# Fitting a helical minibinder to a GIY-YIG nuclease family protein

How can a small binder cover a greasy surface without burying the charges around it? This site, on a GIY-YIG nuclease family protein from Rhodobacterales, mixes leucine, valine and alanine with charged side chains and exposed backbone. The binder has three helices and 92 residues.

Target sequence: MARVKESVAVMNGAPHLKLTKGRSAALVQACRIALETGRLEKRQKGTVGSLLELFEETASGHFVEPDPICFVYVHYRDSQPDVCKIGHARDLDKRLSRNTDMTEPLKRAAAWEFGSVKEAMKQEDMARSLFQPYGAGGTEWVLASAPTVVDHLVGLWGPPSGL

Starting binder: SEEEEREEAERVLEEIIEDLSYFLTLFSRFGKRKGFSAEDIEFVLEIATEEYKNYIVNDAYPEWSDERKEEAEEIIDEVYEEVLKFFRRRNR

The predicted pose of the binder on its target:
């Protein structure tokens, strides 16, 4: 139980999942058997078939790991309630802890999941453009409170991803 | 020796945990990106898990005792249930 929970949590927190030939072989065979059982509906066969094709490409050496999911986040400091930081990260907890050398640690107000680093960066740029920059050139900080920014982004992207 | 066999079986169980955790997590991410419904993804995760159990106990390690096979099946089910928890959390 404890080792299973740890392993699954590690995989779900990983910014990259590398699919390797040896790691995938037994699971590819399981997918082939599943397609043969007759227990799958048409849509389910489509899902398994798509994954099987992907894993078979890995066995041939042509698979490229798809871009990992990536988040756009809103971070803030209690001492500066009228500003917040809009950024992107593949690992939200690691990004939050990176600021341990600062006099005040950041807190996370919200985060949204996007399907790739490129998409998250695009959405990050768009989100920053909606607010006045706080500070000199190239800043990640905006002159708006975290609640204000989060309310706007909920309007655009829907509710934040699980915390 | 019996001790060597026990140690090898534990190593295999740890490999099963890692590989299945990786596979089911990757599958759920790709399924979501491919636009499959959460219900369909969950059902196929269940079927893939059941077929993996059959593979492990019937094809990969048919010589294992009934107790060891049952332990492997329980561990595989635990991985499946834990992956489902993460998947459902993300899709609420």
């Amino acid at each position: 139980m404890a080792r299973v929970k740890e392993s699954v949590a590690v995989m779900n927190g990983a910014p990259h999942l590398k699919l390797t030939k040896g790691r995938s072989a037994a699971l590819v065979q399981a997918c082939r058997i599943a397609l043969e059982t007759g227990r799958l509906e048409k849509r389910q066969k489509g899902t398994v078939g798509s994954l099987l094709e992907l894993f078979e490409e890995t066995a041939s050496g042509h698979f490229v790991e798809p871009d990992p999911i990536c988040f756009v986040y809103v971070h803030y400091r209690d001492s500066q309630p009228d500003v917040c930081k809009i950024g992107h990260a593949r690992d939200l907890d690691k990004r939050l802890s990176r600021n341990t050398d600062m006099t005040e640690p950041l807190k996370r107000a919200a985060a949204w999941e996007f399907g790739s680093v490129k998409e998250a960066m695009k959405q990050e740029d768009m989100a920053r453009s909606l607010f006045q920059p706080y500070g000199a050139g190239g800043t990640e900080w905006v002159l708006a409170s975290a609640p204000t920014v989060v309310d706007h982004l909920v309007g655009l992207w829907g509710p934040p991803s699980g915390l | 020796s019996e001790e060597e066999e026990r140690e090898e079986a534990e190593r295999v169980l740890e490999e099963i945990i890692e590989d299945l955790s990786y596979f089911l997590t990757l599958f759920s991410r790709f399924g979501k990106r491919k636009g499959f419904s959460a219900e369909d993804i969950e059902f196929v995760l269940e079927i893939a898990t059941e077929e993996y159990k059959n593979y492990i106990v019937n094809d990969a390690y048919p010589e294992w005792s009934d107790e060891r096979k049952e332990e492997a099946e329980e561990i595989i089910d635990e991985v499946y249930e834990e992956v489902l928890k993460f998947f459902r959390r993300r899709n609420r």

All structures and binding effects here are computed, and none is measured. Each round makes its swaps in the parent sequence, meaning the best design so far.

## Round 1: F30L and F86E

After F30L and F86E, how well does the binder bind? Probably about as well as before. The starting design has no reliable placement on the target. Here, Leu30 in helix 1 rests on target Leu54 and Glu86 in helix 3 on target Asn12, but these contacts bring no predicted gain. Neither swap is kept.

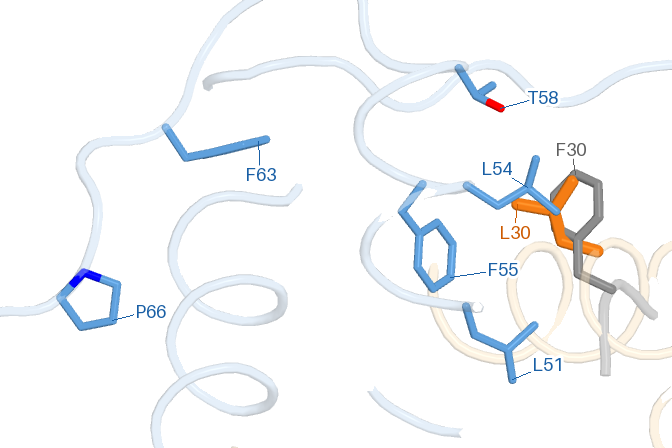
F30L near target Leu51, Leu54 and Phe55, with the old side chain gray, the new one orange and target residues blue. The close-ups each come from a single predicted structure, whose polar contacts are dashed; a bond that most other predictions lack is treated as absent in the text.

## Round 2: I47F

Is I47F bad news for binding? No, the prediction is neutral. The new ring in helix 2 meets target Cys31, Ala34 and Val48. These nonpolar neighbors suit phenylalanine, yet the swap alone is not enough to replace the parent sequence.

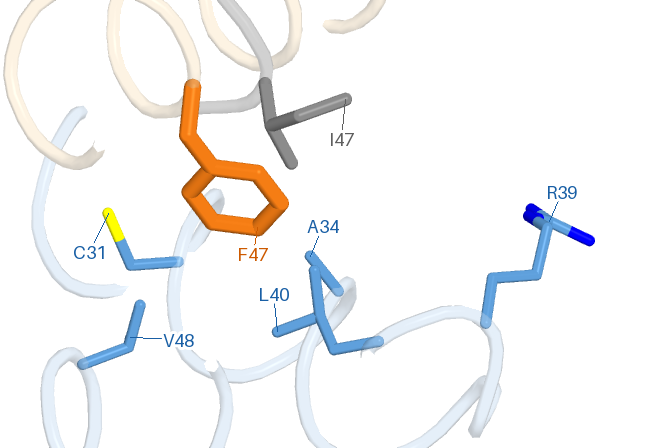
I47F near target Cys31, Ala34 and Val48.

## Round 3: F27W and F43Y

Do F27W and F43Y strengthen binding? No, predicted binding matches the parent sequence. A larger ring in helix 1 and an added hydroxyl in helix 2 leave the placement uncertain, and both are dropped.

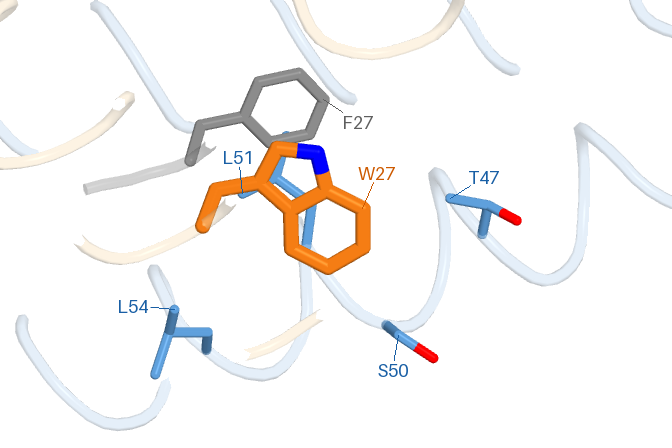
F27W near target Thr47, Leu51 and Leu54.

## Round 4: R90Y

With R90Y as the only difference, would binding remain the same? Yes, roughly, according to the prediction. Trading a positive charge for a ring at the end of helix 3 yields no dependable contacts, so Arg90 stays.

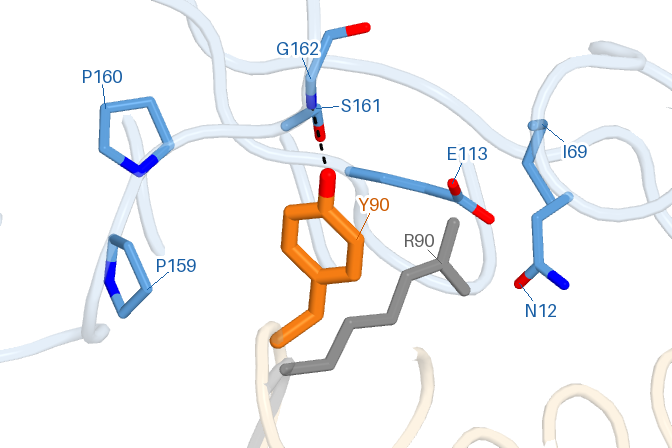
R90Y near target Asn12, Ile69 and Glu113.

## Round 5: S21M and Y55F

What happens when the binder carries S21M and Y55F? Binding probably deteriorates. Both swaps remove a hydroxyl, from helices 1 and 2 respectively, but without a trustworthy complex neither can be blamed. Both are discarded.

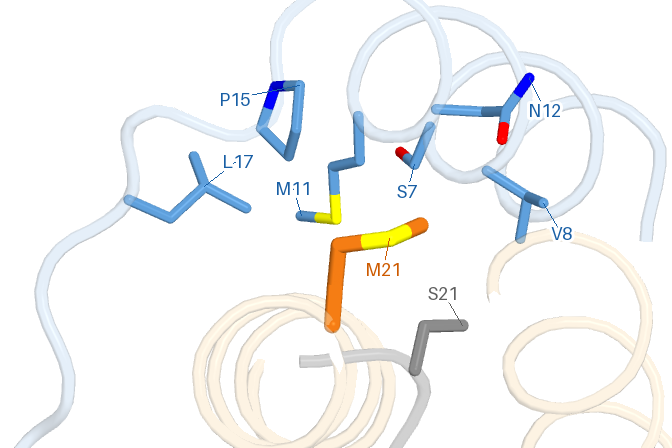
S21M near target Ser7, Val8 and Met11.

## Round 6: F23Y

How well does the binder bind after F23Y? It is expected to do about as well as before. Tyr23 in helix 1 lies against target Leu19, Arg23 and Leu27 and hydrogen-bonds to the backbone of Ser24. A plausible hydrogen bond need not improve a design, and Phe23 stays.

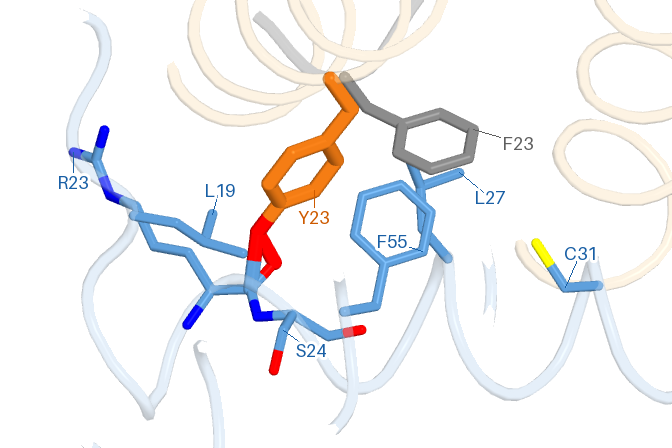
F23Y near target Leu19, Arg23, Ser24 and Leu27.

## Round 7: E14Q and F43Y

Do E14Q and F43Y harm binding? No, they are predicted to be neutral. Removing a charge from helix 1 while again adding a hydroxyl at position 43 leaves the docking unresolved. Neither is retained.

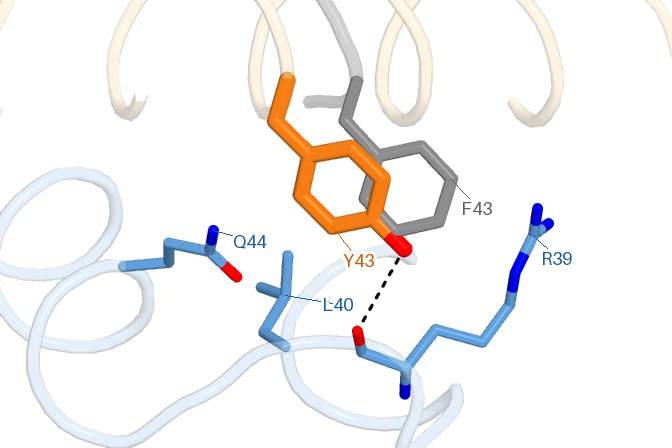
F43Y near target Arg39, Leu40 and Gln44.

## Round 8: E51S and E82K

Do E51S and E82K bring stronger binding? No, predicted binding weakens. Helix 2 loses a negative charge and helix 3 has one reversed, but no reliable contacts explain the decline. The pair is dropped.

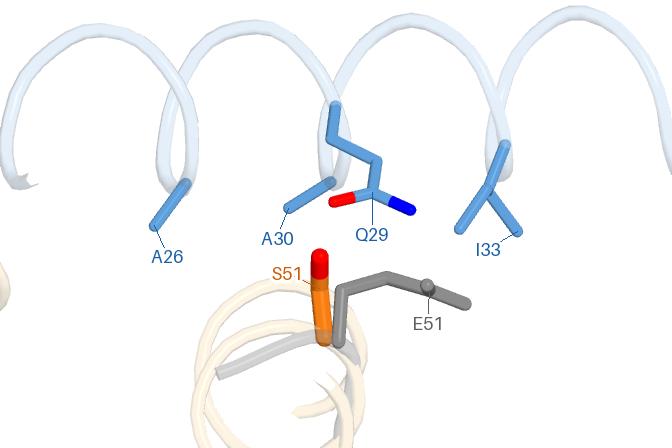
E51S near target Ala26, Gln29 and Ala30, with the old binder laid onto the new pose.

## Round 9: E10K and E50L

Would binding stay the same with E10K and E50L? Yes, it is expected to stay about level. Reversing a charge in helix 1 and making helix 2 greasier still give no settled placement, so the starting design remains the parent sequence.

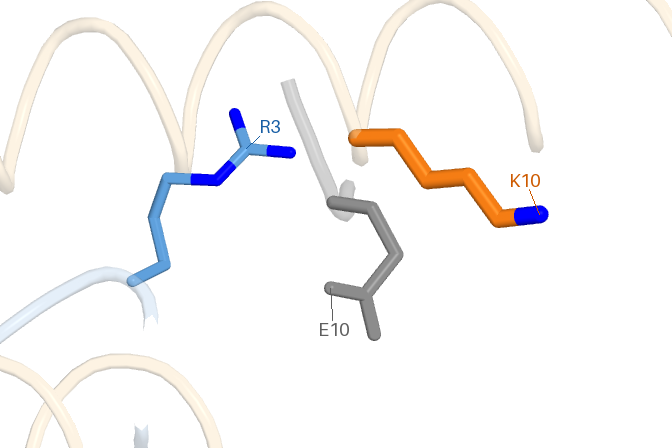
E10K near target Arg3.

## Round 10: F27M and I47F

What happens to binding with F27M and I47F? It probably improves. The binder now docks credibly, with Met27 on target Leu51 and Phe47 against target Cys31, Ala34, Leu40 and Val48.

Since I47F alone was neutral, Met27 makes the difference here, although it may need Phe47 beside it. Its flexible chain perhaps fits the leucine surface better than a rigid ring. Both swaps enter the parent sequence.

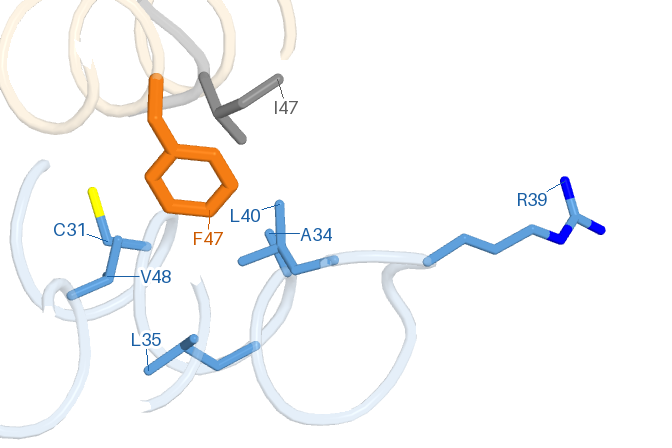
I47F near target Cys31, Ala34, Leu40 and Val48.

## Round 11: D40S and E82A

After D40S and E82A, how does the binder fare? Predicted binding is about unchanged. In helix 2, Asp40's salt bridge to target Arg43 gives way to a serine that only grazes Arg43 and Thr47. Ala82 keeps glutamate's contact with target Val8 but loses Lys5. Those lost contacts seem dispensable, or are offset by small gains along helix 1. Neither swap is kept.

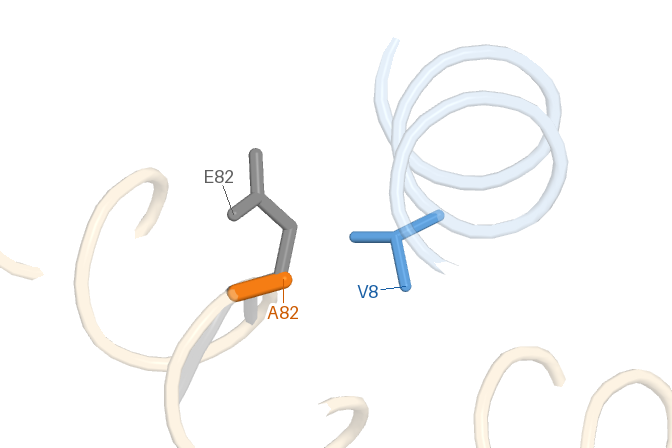
E82A near target Val8, with the old binder laid onto the new pose.

## Round 12: D19N and E82P

Are D19N and E82P bad news? Yes, predicted binding suffers badly. In the parent sequence, Asp19 in helix 1 forms a salt bridge with target Arg23 and a hydrogen bond from its backbone to Ser24, while Glu82 touches target Lys5 and Val8. The variant has no reliable placement.

Asparagine cannot form that salt bridge, and proline tends to break helices. Either could be responsible, and both are rejected.

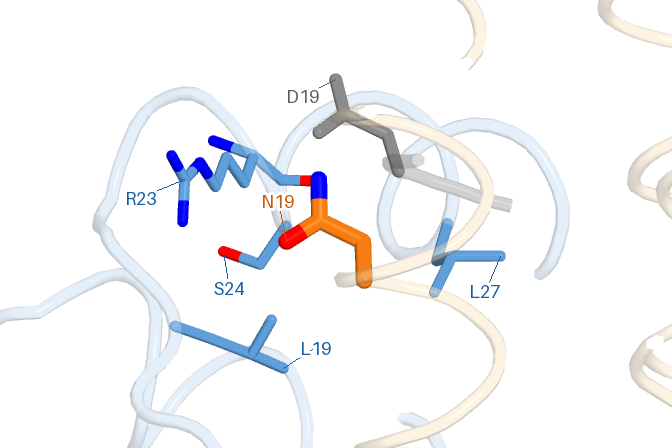
D19N near target Arg23 and Ser24.

## Round 13: S21I

Does S21I outperform the parent sequence? No, modelled binding is about equal. Ser21 hydrogen-bonds to target Ser7 and touches Val8. Isoleucine gives up the bond, still touches both residues and reaches Met11. The binder also shifts, with Ile17 leaving target Arg3 and Val4 as other contacts form. Gains and losses may cancel, and Ser21 stays.

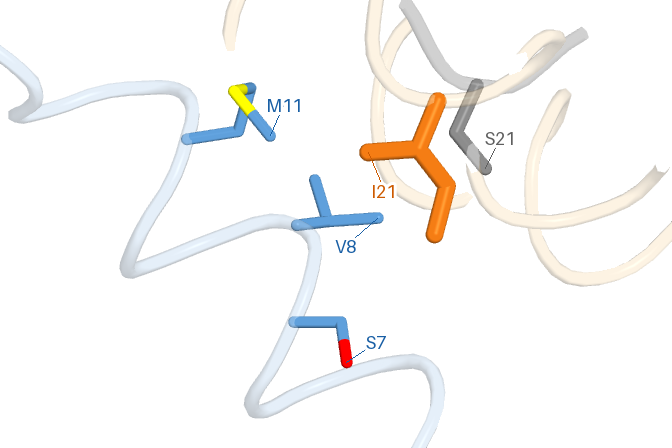
S21I near target Ser7, Val8 and Met11.

## Round 14: F36M and Y52V

Would F36M and Y52V leave binding unchanged? No, it is predicted to fall. Phe36, in a loop, covers target Thr47, Ser50 and Leu51, and Tyr52 in helix 2 covers target Leu27. Without these rings the docking becomes uncertain. Lost nonpolar coverage is a reasonable explanation, though the two effects cannot be separated. Both rings stay.

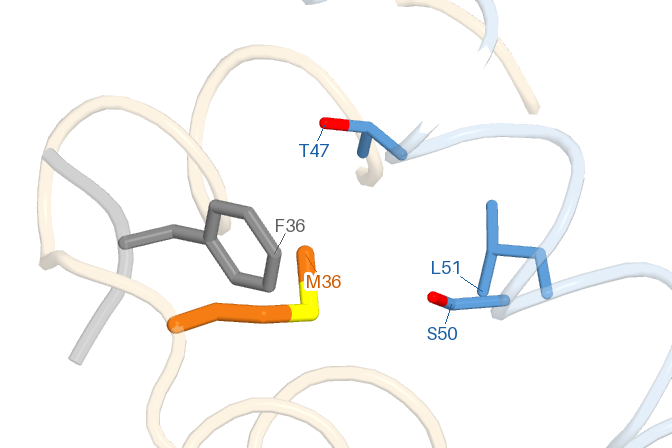
F36M near target Thr47, Ser50 and Leu51.

## Round 15: L26I

What does L26I do to binding? The prediction is a large improvement. Leu26 in helix 1 touches target Leu17 and Phe55, whereas isoleucine touches Phe55 and Thr58. Nearby, binder Tyr22 gains a hydrogen bond to the backbone of target Thr20, and binder Ser21 trades its Ser7 bond and Val8 contact for Met11.

The two side chains are isomers, so shape is the likely cause: branching closer to the backbone may seat the helix better. The contacts alone do not explain so large a gain. Ile26 is carried forward.

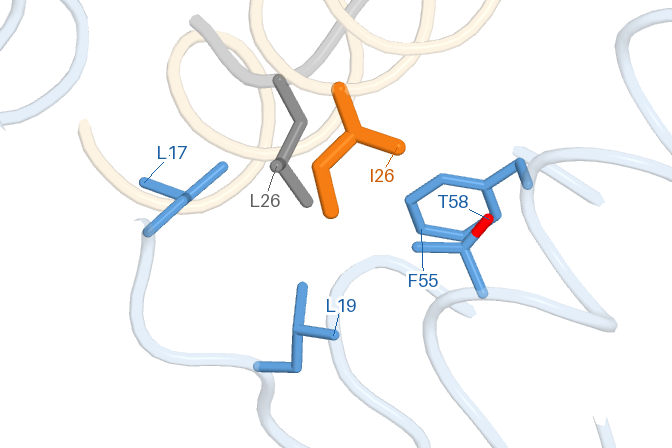
L26I near target Leu17, Phe55 and Thr58.

## Round 16: A48M

How well does the binder bind after A48M? Probably far less well. Ala48 in helix 2 just brushes target Leu27 and Cys31. Methionine presses on Ala30 and Cys31, while binder Asp19 and Tyr22 lose their hydrogen bonds to target Ser24 and Thr20. The longer chain may act as a wedge that displaces helix 1. Ala48 stays.

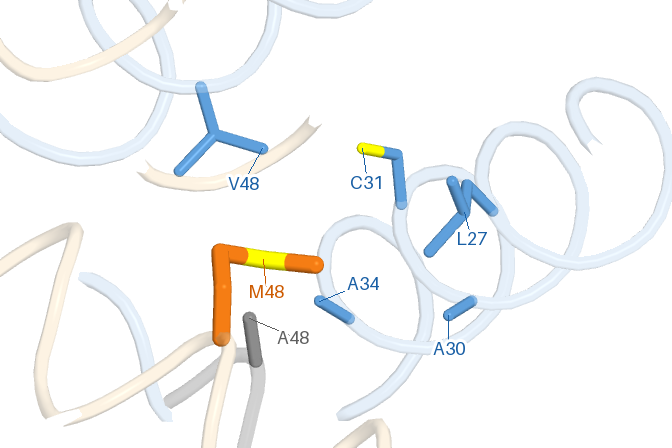
A48M near target Leu27, Ala30 and Cys31.

## Round 17: F30L and E51A

Do F30L and E51A hurt binding? No, predicted binding rises. Phe30 touches target Leu54 and Thr58, whereas Leu30 meets Leu54, Phe55 and Val64. Glu51 lies on target Ala34, whereas Ala51 sits against Ala30 and Cys31. Binder Tyr22 and Arg29 gain hydrogen bonds to the backbones of target Lys18 and Val64, although binder Glu18 loses its salt bridge with Arg23.

Smaller side chains may let the helices settle closer, and alanine removes a charge from a nonpolar patch. Neither swap is tested alone, and F30L earlier belonged to a neutral pair, so credit cannot be divided. Both are kept.

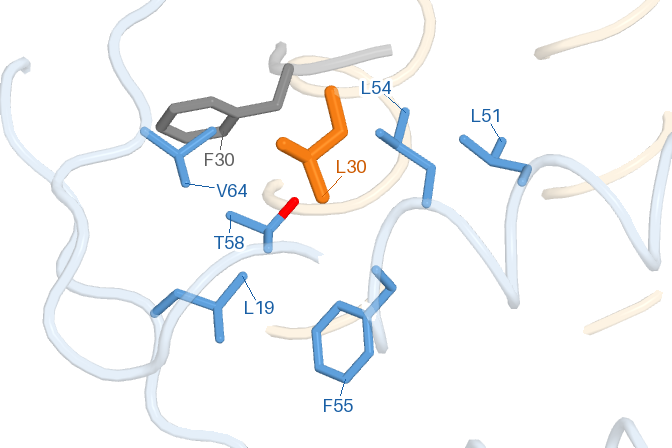
F30L near target Leu54, Phe55 and Val64, with the old binder laid onto the new pose.

## The design with L26I, F27M, F30L, I47F and E51A

This is the best design overall, with a confidently modelled interface and predicted binding far above that of the start.

Final binder: SEEEEREEAERVLEEIIEDLSYFLTIMSRLGKRKGFSAEDIEFVLEFATEAYKNYIVNDAYPEWSDERKEEAEEIIDEVYEEVLKFFRRRNR

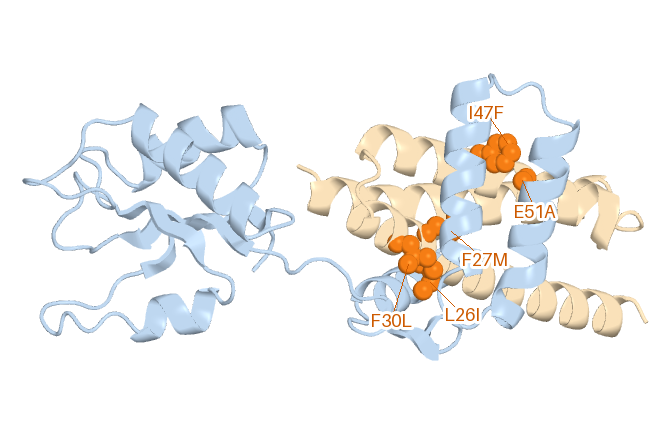
The whole final complex, with the target pale blue, the binder pale orange and side chains that differ from the start as orange spheres.

## What this target wants

The predictions favor a closely fitted nonpolar core. On binder helix 1, Ile26, Met27 and Leu30 surround target Phe55 and between them cover Leu17, Leu51, Leu54 and Val64, suggesting a preference for medium-sized, nonaromatic side chains. Rings fit elsewhere: binder Phe47 against target Cys31, Ala34, Leu35, Leu40 and Val48, binder Phe36 on Leu51, and binder Phe23 and Tyr52 on Leu27. Binder positions 48 and 51, near target Cys31, appear best served by alanine.

Polar groups complete the modelled rim, though their individual contributions are untested. Binder Glu10 and Asp19 pair with target Arg3 and Arg23, while binder Tyr22, Arg29, Arg33 and Arg90 hydrogen-bond to target backbone. Helix 3 also covers target Val4 and Val8 with Val79, Val83 and Phe86.

The predictions argue most directly against bulk at position 48. They also discourage losing the rings at 36 and 52 together, or combining a neutralized Asp19 with proline at 82. A new contact appears to help only when the rest of the interface can still fit around it.